# Binder substitutions across the helical face of a DUF2383 domain-containing protein

The target is a DUF2383 domain-containing protein from Acidobacteriota.

Target sequence: MDENNVISVVENLIETNRDGQKGYKDAAEHVKRPDLKTYFNEQSMERGRFAMELQAELAKLGKPDKKVSGSAGGAMHRAWIDTKVALGGGDKTILESVEAGEDDAKDTYNKALSGNLPETVKAMVQRQAASVQRAHDKVRDLRDQAKAAA

Starting design: DAEAFRRWALRQDPELVEKGRAAVARRGRGRPPSRKYSPKERAAVKTAIGLALGLDTDDFTEEDLDEIAAELKEFFRERRRQ

Structure prediction before any mutation:
Amino acid sequence: MDENNVISVVENLIETNRDGQKGYKDAAEHVKRPDLKTYFNEQSMERGRFAMELQAELAKLGKPDKKVSGSAGGAMHRAWIDTKVALGGGDKTILESVEAGEDDAKDTYNKALSGNLPETVKAMVQRQAASVQRAHDKVRDLRDQAKAAA
Amino acid sequence: DAEAFRRWALRQDPELVEKGRAAVARRGRGRPPSRKYSPKERAAVKTAIGLALGLDTDDFTEEDLDEIAAELKEFFRERRRQ
């Protein structure tokens, strides 16, 4: 993988983590269950940390001043969650929406790892991917628990 | 990409999107809605129509939005009963 491909992969992962940071923070503001609010805020903070780690790697690759924000798609996804909540969606609806966003994040990490990343980047991306996978699985389990309790 | 989002929303929330589309198709042809909804609820309907259906929200009156809001809120009320 050449340097420009690695830069693009890292930029895409930063974008994904900024979307995740904002998405989890938005979800935390809407959920009623205190345990979900706590967990979503923790995940928001973790995605911010992943973005910072990736930004440091981007700087080493010659882009120290490049700023990568979230995507238009992520903003639309958050607006869609807010809409469903305003029309009566509850914690179950929010969990379903968060799980859908985590599917996208998981897929983005899997695509990044299917390429040949330099070892200096790969270990970090693998660790972050494992955390994203665990969060996805926990959100799915919480969604299923919320459906059963309804 | 707005079209990609519309496809995504339909995959994730097919019943909600279809209920919204049907409500839009019926607007202005039935009884006036019995309830006026809040500005926040009307804004949410506008967002749903714009994002999920790709329609120009300037074409919708407050009565249209209240009629659609009533149908979409019924969707969520039914889900709470399941």

All structures here are computer models, and each design is judged by how well its modelled interface with the target rates, not by a laboratory measurement.

## Helix 4, the target's L87 and the glycine loop

Trial 1 makes T47L/L72V/K73M/F76M in the starting design, which is the first incumbent. The variant scores far below it, and the starting design stays. In the incumbent, the binder's L72, K73 and F76 on helix 4 all pack on the target's L87, with F76 also covering K84, G88 and G89; T47 on helix 3 only grazes A79 and T83. The variant's modelled placement is too uncertain to read new contacts. Losing the aromatic ring at 76 may contribute, but four changes arrive together.

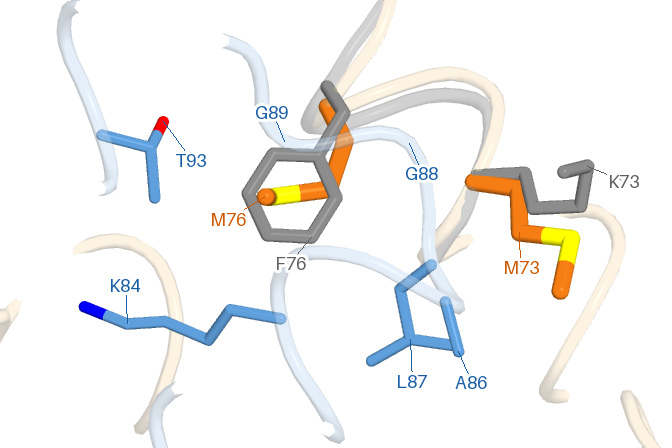
Binder substitutions F76M and K73M near the target's K84, A86, L87, G88, G89 and T93, with old side chains gray, new ones orange and target residues blue. The close-ups each come from a single predicted structure, whose polar contacts are dashed; a bond that most other predictions lack is treated as absent in the text.

Trial 2 makes F76L alone. It is predicted to bind far more weakly than the incumbent, which remains the starting design. Here the loss belongs to one position: F76 packs on the target's K84, L87, G88 and G89, and with leucine the model no longer finds a dependable pose. Leucine is still hydrophobic, so the likely shortfall is the size and flat aromatic surface of phenylalanine.

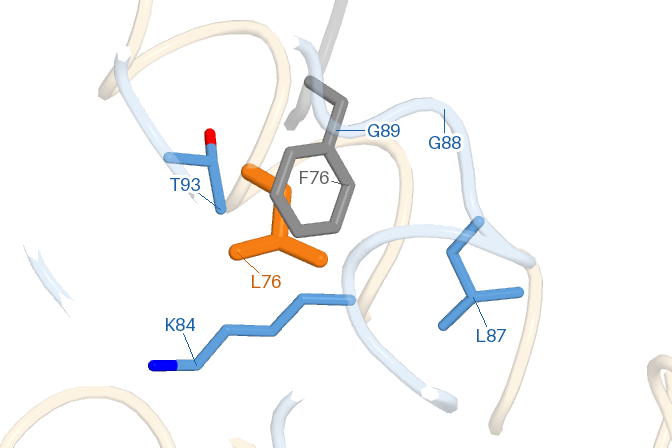
Binder substitution F76L near the target's K84, L87, G88, G89 and T93.

## Helix 1 and the target's W80

Trial 3 makes F5N/D13F/E41R/L51P. The result falls far below the incumbent, so none of these changes is kept. Before substitution, F5 on helix 1 packs on the target's M76, H77 and W80; L51 on helix 3 packs on M76 and A79; and D13, in a loop, hydrogen-bonds to W80 and forms a salt bridge with K84. E41 has only slight contact with A86 and L87. No reliable pose emerges afterwards. One plausible factor is that D13F removes the negative charge facing K84, though the trial cannot separate it from the others.

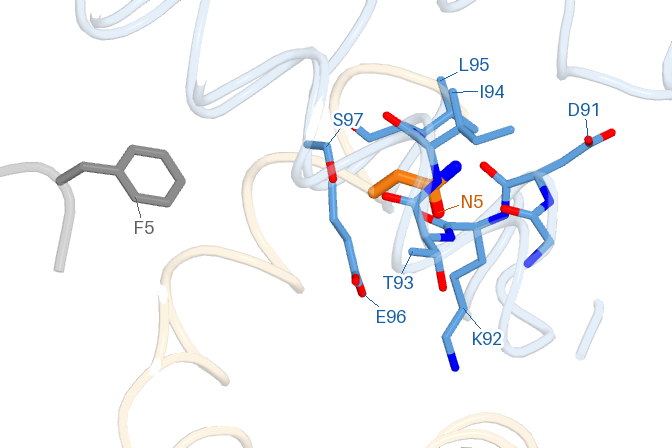
Binder substitution F5N, laid onto the earlier design's pose, near the target's G90, D91, K92, T93, I94, L95, E96 and S97.

Trial 4 makes W8R alone. It scores above the incumbent and replaces it, so R8 is carried forward. W8 on helix 1 packs on the target's H77 and W80; R8 gives up that packing and forms a salt bridge with D104, while the binder's L51 now also packs on W80. The opposite charges of arginine and aspartate probably account for much of the predicted gain.

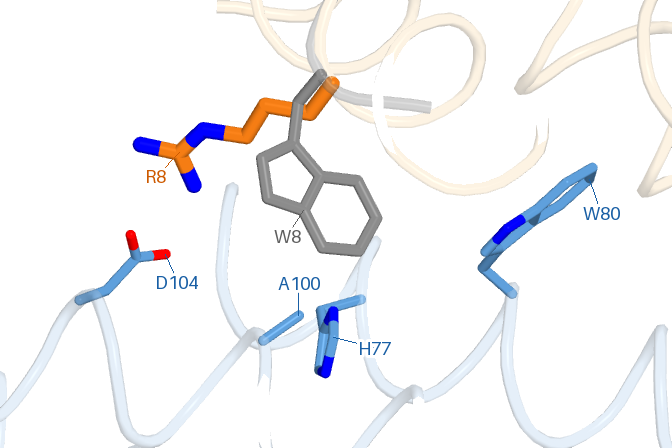
Binder substitution W8R near the target's H77, W80, A100 and D104.

## The chain ends, helix 1 and helix 4

Trial 5 makes D1Q/L72V/F76D/R80L. The incumbent is predicted to bind far more tightly than this variant and keeps its place. D1 lightly touches the target's A72, G73 and M76, L72 packs on L87, F76 packs on K84, L87, G88 and G89, and the side chain of R80 hydrogen-bonds to the backbone of G88. The substituted design has no pose firm enough to interpret. F76D puts a charged group where an aromatic ring met L87, a probable but unisolated cause.

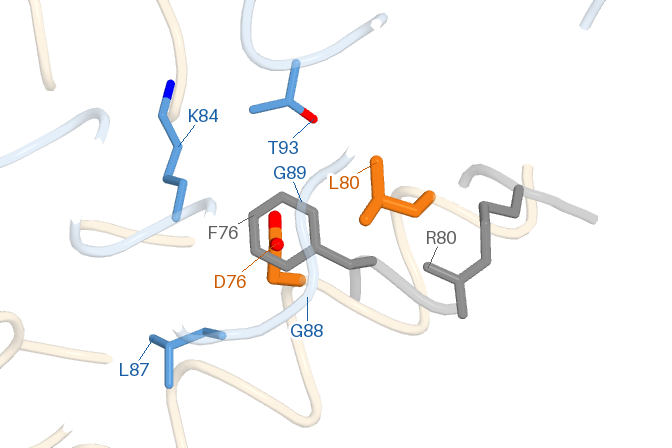
Binder substitutions F76D and R80L near the target's K84, L87, G88, G89 and T93.

Trial 6 makes D1S/Q12D/R80A/Q82R. This combination scores above the incumbent, and all four substitutions are carried forward with R8. The direct changes look unpromising: Q12 loses a hydrogen bond to the target's S97 and D12 only brushes A100, A80 loses the hydrogen bond to the backbone of G88, S1 lightly touches M76, and R82 makes slight contact with K92 and A150. Elsewhere, however, the unchanged R11 gains a salt bridge with D104. That added charge pairing may explain the improvement, but no single substitution can claim it.

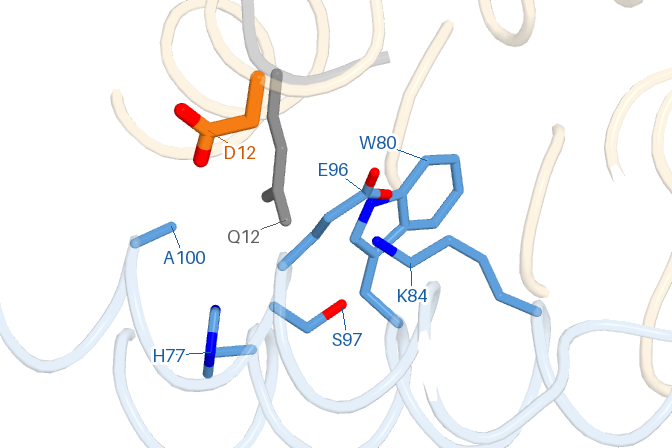
Binder substitution Q12D near the target's H77, W80, K84, E96, S97 and A100.

Trial 7 makes K40L/T47S/R79H/R82W. Its score drops far below the incumbent's, and the four changes are discarded. R79 on helix 4 forms a salt bridge with the target's E96 despite sitting near the like-charged K92; H79 has no lasting contact. W82 touches K92 and T93 only lightly, S47 still brushes A79, and L40 loses a slight contact with A86. The binder's A2, V17 and A44 pick up new contacts, but R11 loses its salt bridge with D104, D13 its packing on K84 and A44 its packing on L87. Losing two charge pairs plausibly outweighs the gains.

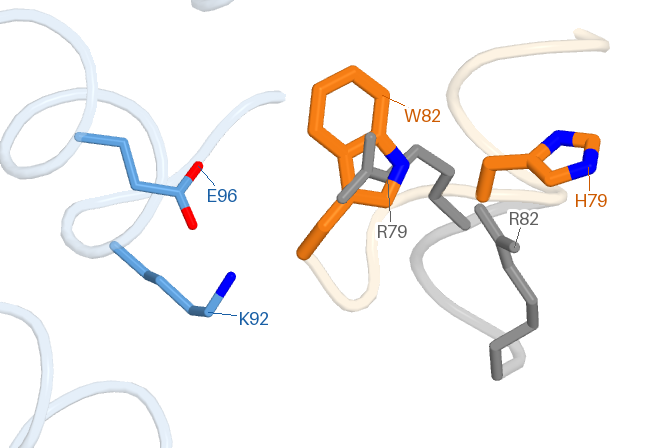
Binder substitutions R82W and R79H, with the old binder laid onto the new pose, near the target's K92 and E96.

## Helices 3 and 4 beside the target's K84, L87 and E96

Trial 8 makes D13E/E41K/K73N/F76H. The variant is predicted to bind far more weakly, and the incumbent is unchanged. D13 contacts the target's W80 and K84 through a hydrogen bond, packing and a salt bridge; K73 packs on L87, as does F76, which also reaches K84, G88 and G89. E41 sits loosely by A86 and L87. None of the replacements can be placed with confidence. Histidine keeps a ring at 76 but is smaller and more polar, which may suit L87 less well.

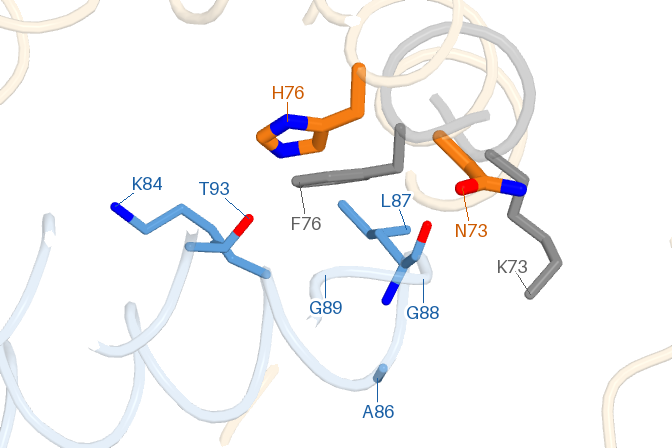
Binder substitutions F76H and K73N near the target's K84, A86, L87, G88, G89 and T93.

Trial 9 makes A9L/K40D/L72I/R79H. It scores level with the incumbent, which is retained. L9 still packs on the target's W80 and I72 on L87, while D40 drops a marginal contact with A86. H79 loses the salt bridge with E96 but hydrogen-bonds to it, packs on K92 and makes a backbone hydrogen bond to K92. F76 adds packing on T93, V45 packs on L87 and the backbone of R82 hydrogen-bonds to K92, whereas D13 loses its packing on W80 and K84. These gains and losses seem to balance.

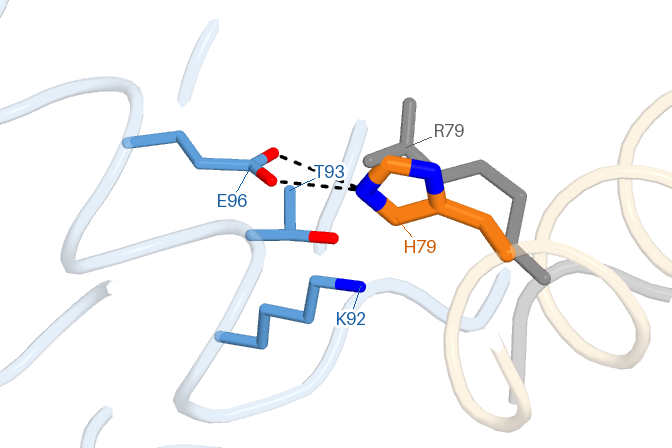
Binder substitution R79H near the target's K92, T93 and E96.

## Helix 1 around H77, W80 and D104

Trial 10 makes R8W/L10R/R29Q/K40A. Far below the incumbent in score, it leaves the best design as it was. W8 packs on the target's H77, W80 and A100 and hydrogen-bonds to D104, but the salt bridge from R8 is gone. D12 gains a hydrogen bond to W80 and a salt bridge with K84, while D13 loses its hydrogen bond and packing there. Positions 10 and 29 have no steady target contact before or after, and A40 loses only a slight one. The missing charge pair at position 8 may matter, yet the contacts do not fully explain so large a drop.

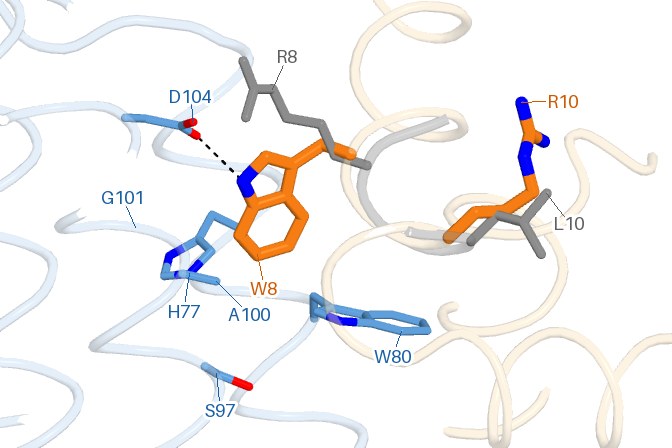
Binder substitutions R8W and L10R near the target's H77, W80, S97, A100, G101 and D104.

Trial 11 makes F5G/L16N/E41Q/F76L. The incumbent stands, as the new design scores far lower. F5 packs on the target's M76, H77 and W80, L16 on W80 and K84, and F76 on K84, L87, G88 and G89; E41 contributes little. With these replaced, the modelled complex is unreliable. A general loss of hydrophobic surface fits the result, with F76L already damaging when tried alone.

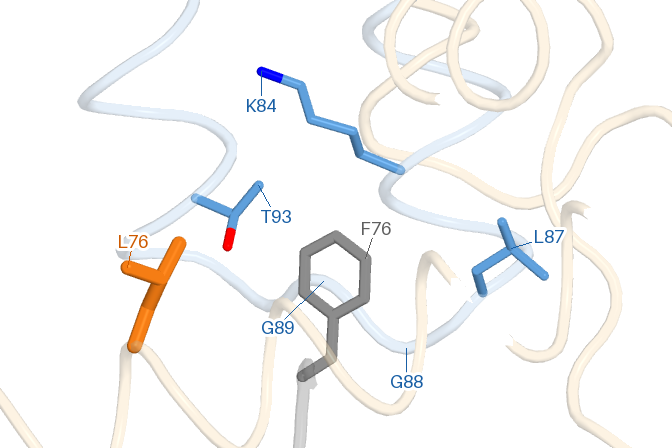
Binder substitution F76L, laid onto the earlier design's pose, near the target's K84, L87, G88, G89 and T93.

Trial 12 makes R8Y/A9S/R11N/F76Q. It is predicted to bind far more weakly than the incumbent, and nothing is carried forward. Y8 packs on the target's H77, A100, G101 and D104 and hydrogen-bonds to H77 and the backbone of G101. S9 merely brushes W80, N11 makes no steady contact, and Q76 packs only on G88 while its side chain hydrogen-bonds to the backbones of K84 and L87. D12 and V17 gain contacts, but D13 and L51 lose some. The new polar contacts probably do not repay the loss of both arginine salt bridges with D104 and of the ring at 76.

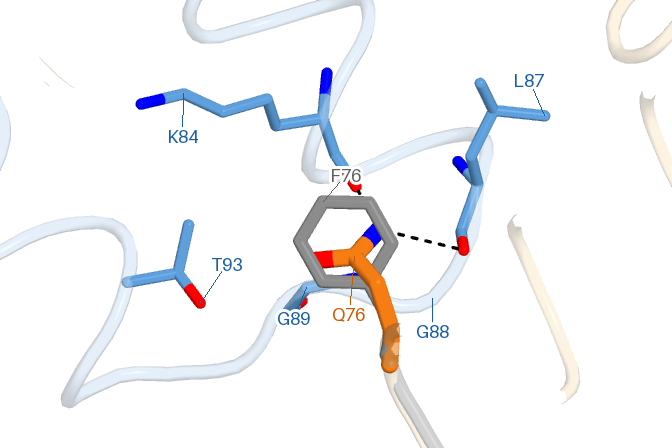
Binder substitution F76Q near the target's K84, L87, G88, G89 and T93.

## Helix 4 and the neighbouring helices

Trial 13 makes A9G/L51Q/F76Y/R79H. The score lands far under the incumbent's, so the design does not change. A9 packs on the target's W80, L51 on M76, A79 and W80, and F76 on K84, L87, G88 and G89, while R79 pairs with E96. The variant yields no trustworthy pose. L51Q places a polar group against a largely hydrophobic patch, one possible reason; F76Y keeps the ring but adds a hydroxyl, and its own effect remains unknown.

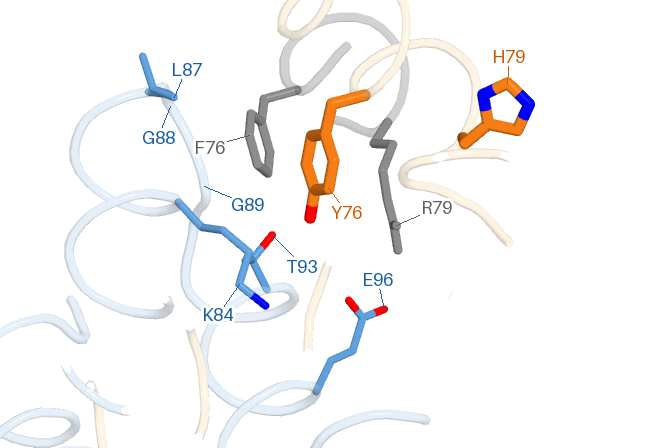
Binder substitutions F76Y and R79H, laid onto the earlier design's pose, near the target's K84, L87, G88, G89, T93 and E96.

Trial 14 makes F76L alone, now in the improved incumbent. It again scores far below, and F76 is retained. This time the model shows the surviving contact: L76 packs on the target's L87 but no longer on K84, G88 or G89. The smaller, non-aromatic side chain evidently covers less of this site in the model, which likely explains the loss.

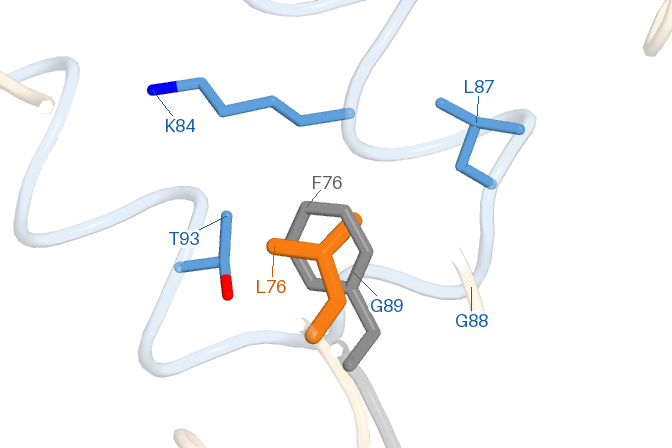
Binder substitution F76L near the target's K84, L87, G88, G89 and T93.

Trial 15 makes R11V/K40R/A44Q/F76M. Much weaker binding is predicted, and the incumbent holds. R11 forms a salt bridge with the target's D104, A44 packs on T83 and L87, F76 packs on K84, L87, G88 and G89, and K40 only skirts A86. The replacements have no well-defined placement. Valine cannot supply the charge of R11, a likely cost, though the other changes may contribute.

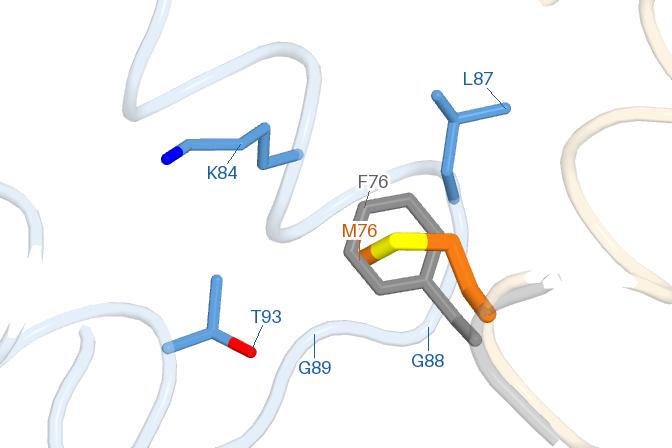
Binder substitution F76M near the target's K84, L87, G88, G89 and T93.

Trial 16 makes S1I/L16Y/L51Y/F76I. The variant scores far below the incumbent and is set aside. L16 packs on the target's W80 and K84, L51 on M76, A79 and W80, and F76 on K84, L87, G88 and G89; S1 merely touches M76. Their replacements give no confident arrangement. F76I removes the aromatic ring, while tyrosine is bulkier than leucine at 16 and 51; either could be responsible.

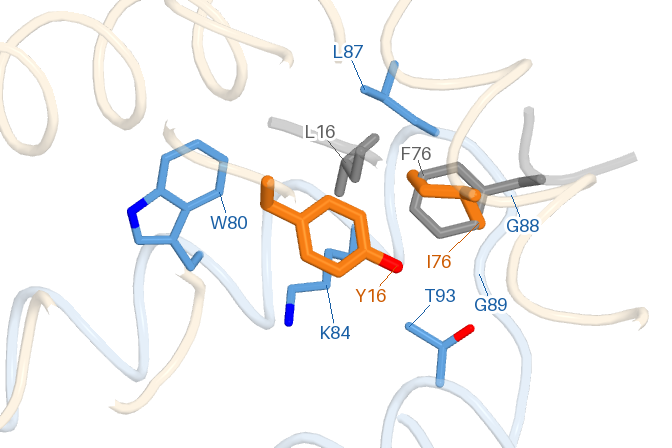
Binder substitutions F76I and L16Y near the target's W80, K84, L87, G88, G89 and T93.

Trial 17 makes L65I alone. The score is essentially unchanged, and the incumbent is kept. L65 on helix 4 has no steady contact with the target, and neither does I65. Exchanging two hydrophobic residues of similar size away from the interface would be expected to matter little.

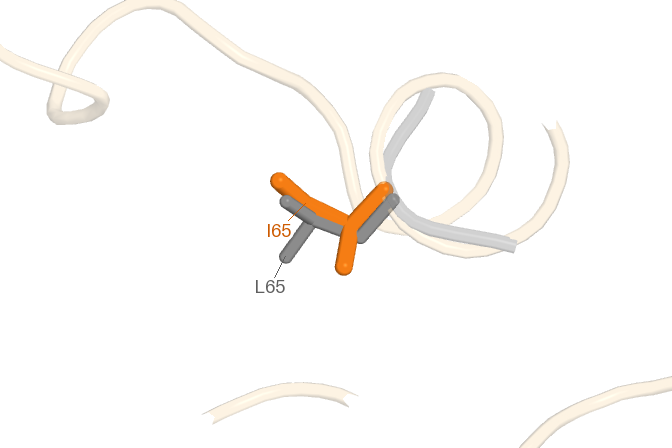
Binder substitution L65I, with no target residue close enough to be drawn.

The best design is therefore the one set in trial 6, carrying D1S/W8R/Q12D/R80A/Q82R relative to the start.

Final design: SAEAFRRRALRDDPELVEKGRAAVARRGRGRPPSRKYSPKERAAVKTAIGLALGLDTDDFTEEDLDEIAAELKEFFRERARR

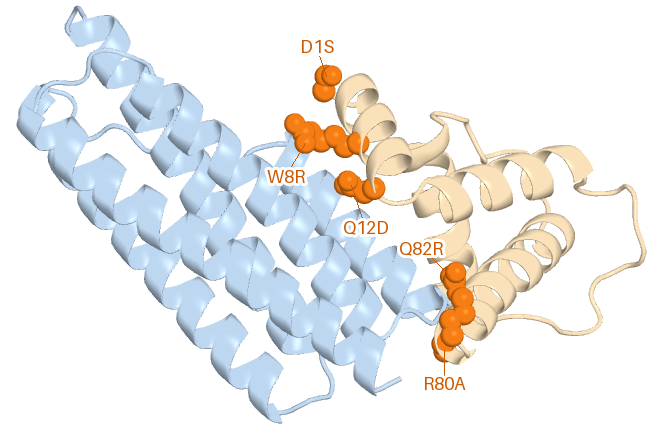
The whole final complex, with the target pale blue, the binder pale orange and the side chains that differ from the start shown as orange spheres.

## What this target wants from a binder

The clearest preference is for phenylalanine at binder position 76, against the target's K84, L87, G88 and G89. Leucine alone is predicted to be far worse in two backgrounds. Methionine, isoleucine, aspartate, histidine, glutamine and tyrosine appear only in failing groups, so their separate costs are unknown.

Near the target's D104, the predictions favor positive charge. W8R improves the score alone, and R11 gains its salt bridge in the other improving trial. Groups that remove either arginine score far lower, without isolating the cause.

Around M76, H77, A79 and W80, the predictions favor keeping F5, L16 and L51 as hydrophobic contacts. Polar replacements, as well as the bulkier tyrosine at 16 and 51, occur only in failing groups. D13 offers a negative charge to K84; neither phenylalanine nor glutamate there is tested alone.

Other positions look more flexible. Leucine at 9, aspartate at 40, isoleucine at 72 and histidine at 79 are tolerated together, provided that H79 still reaches E96 and K92 as modelled. Alanine at 80 is compatible with an improved design. The predictions favor keeping the ring at 76 and the arginines facing D104, and avoiding polar replacements in the hydrophobic patch, where the evidence is suggestive rather than isolated.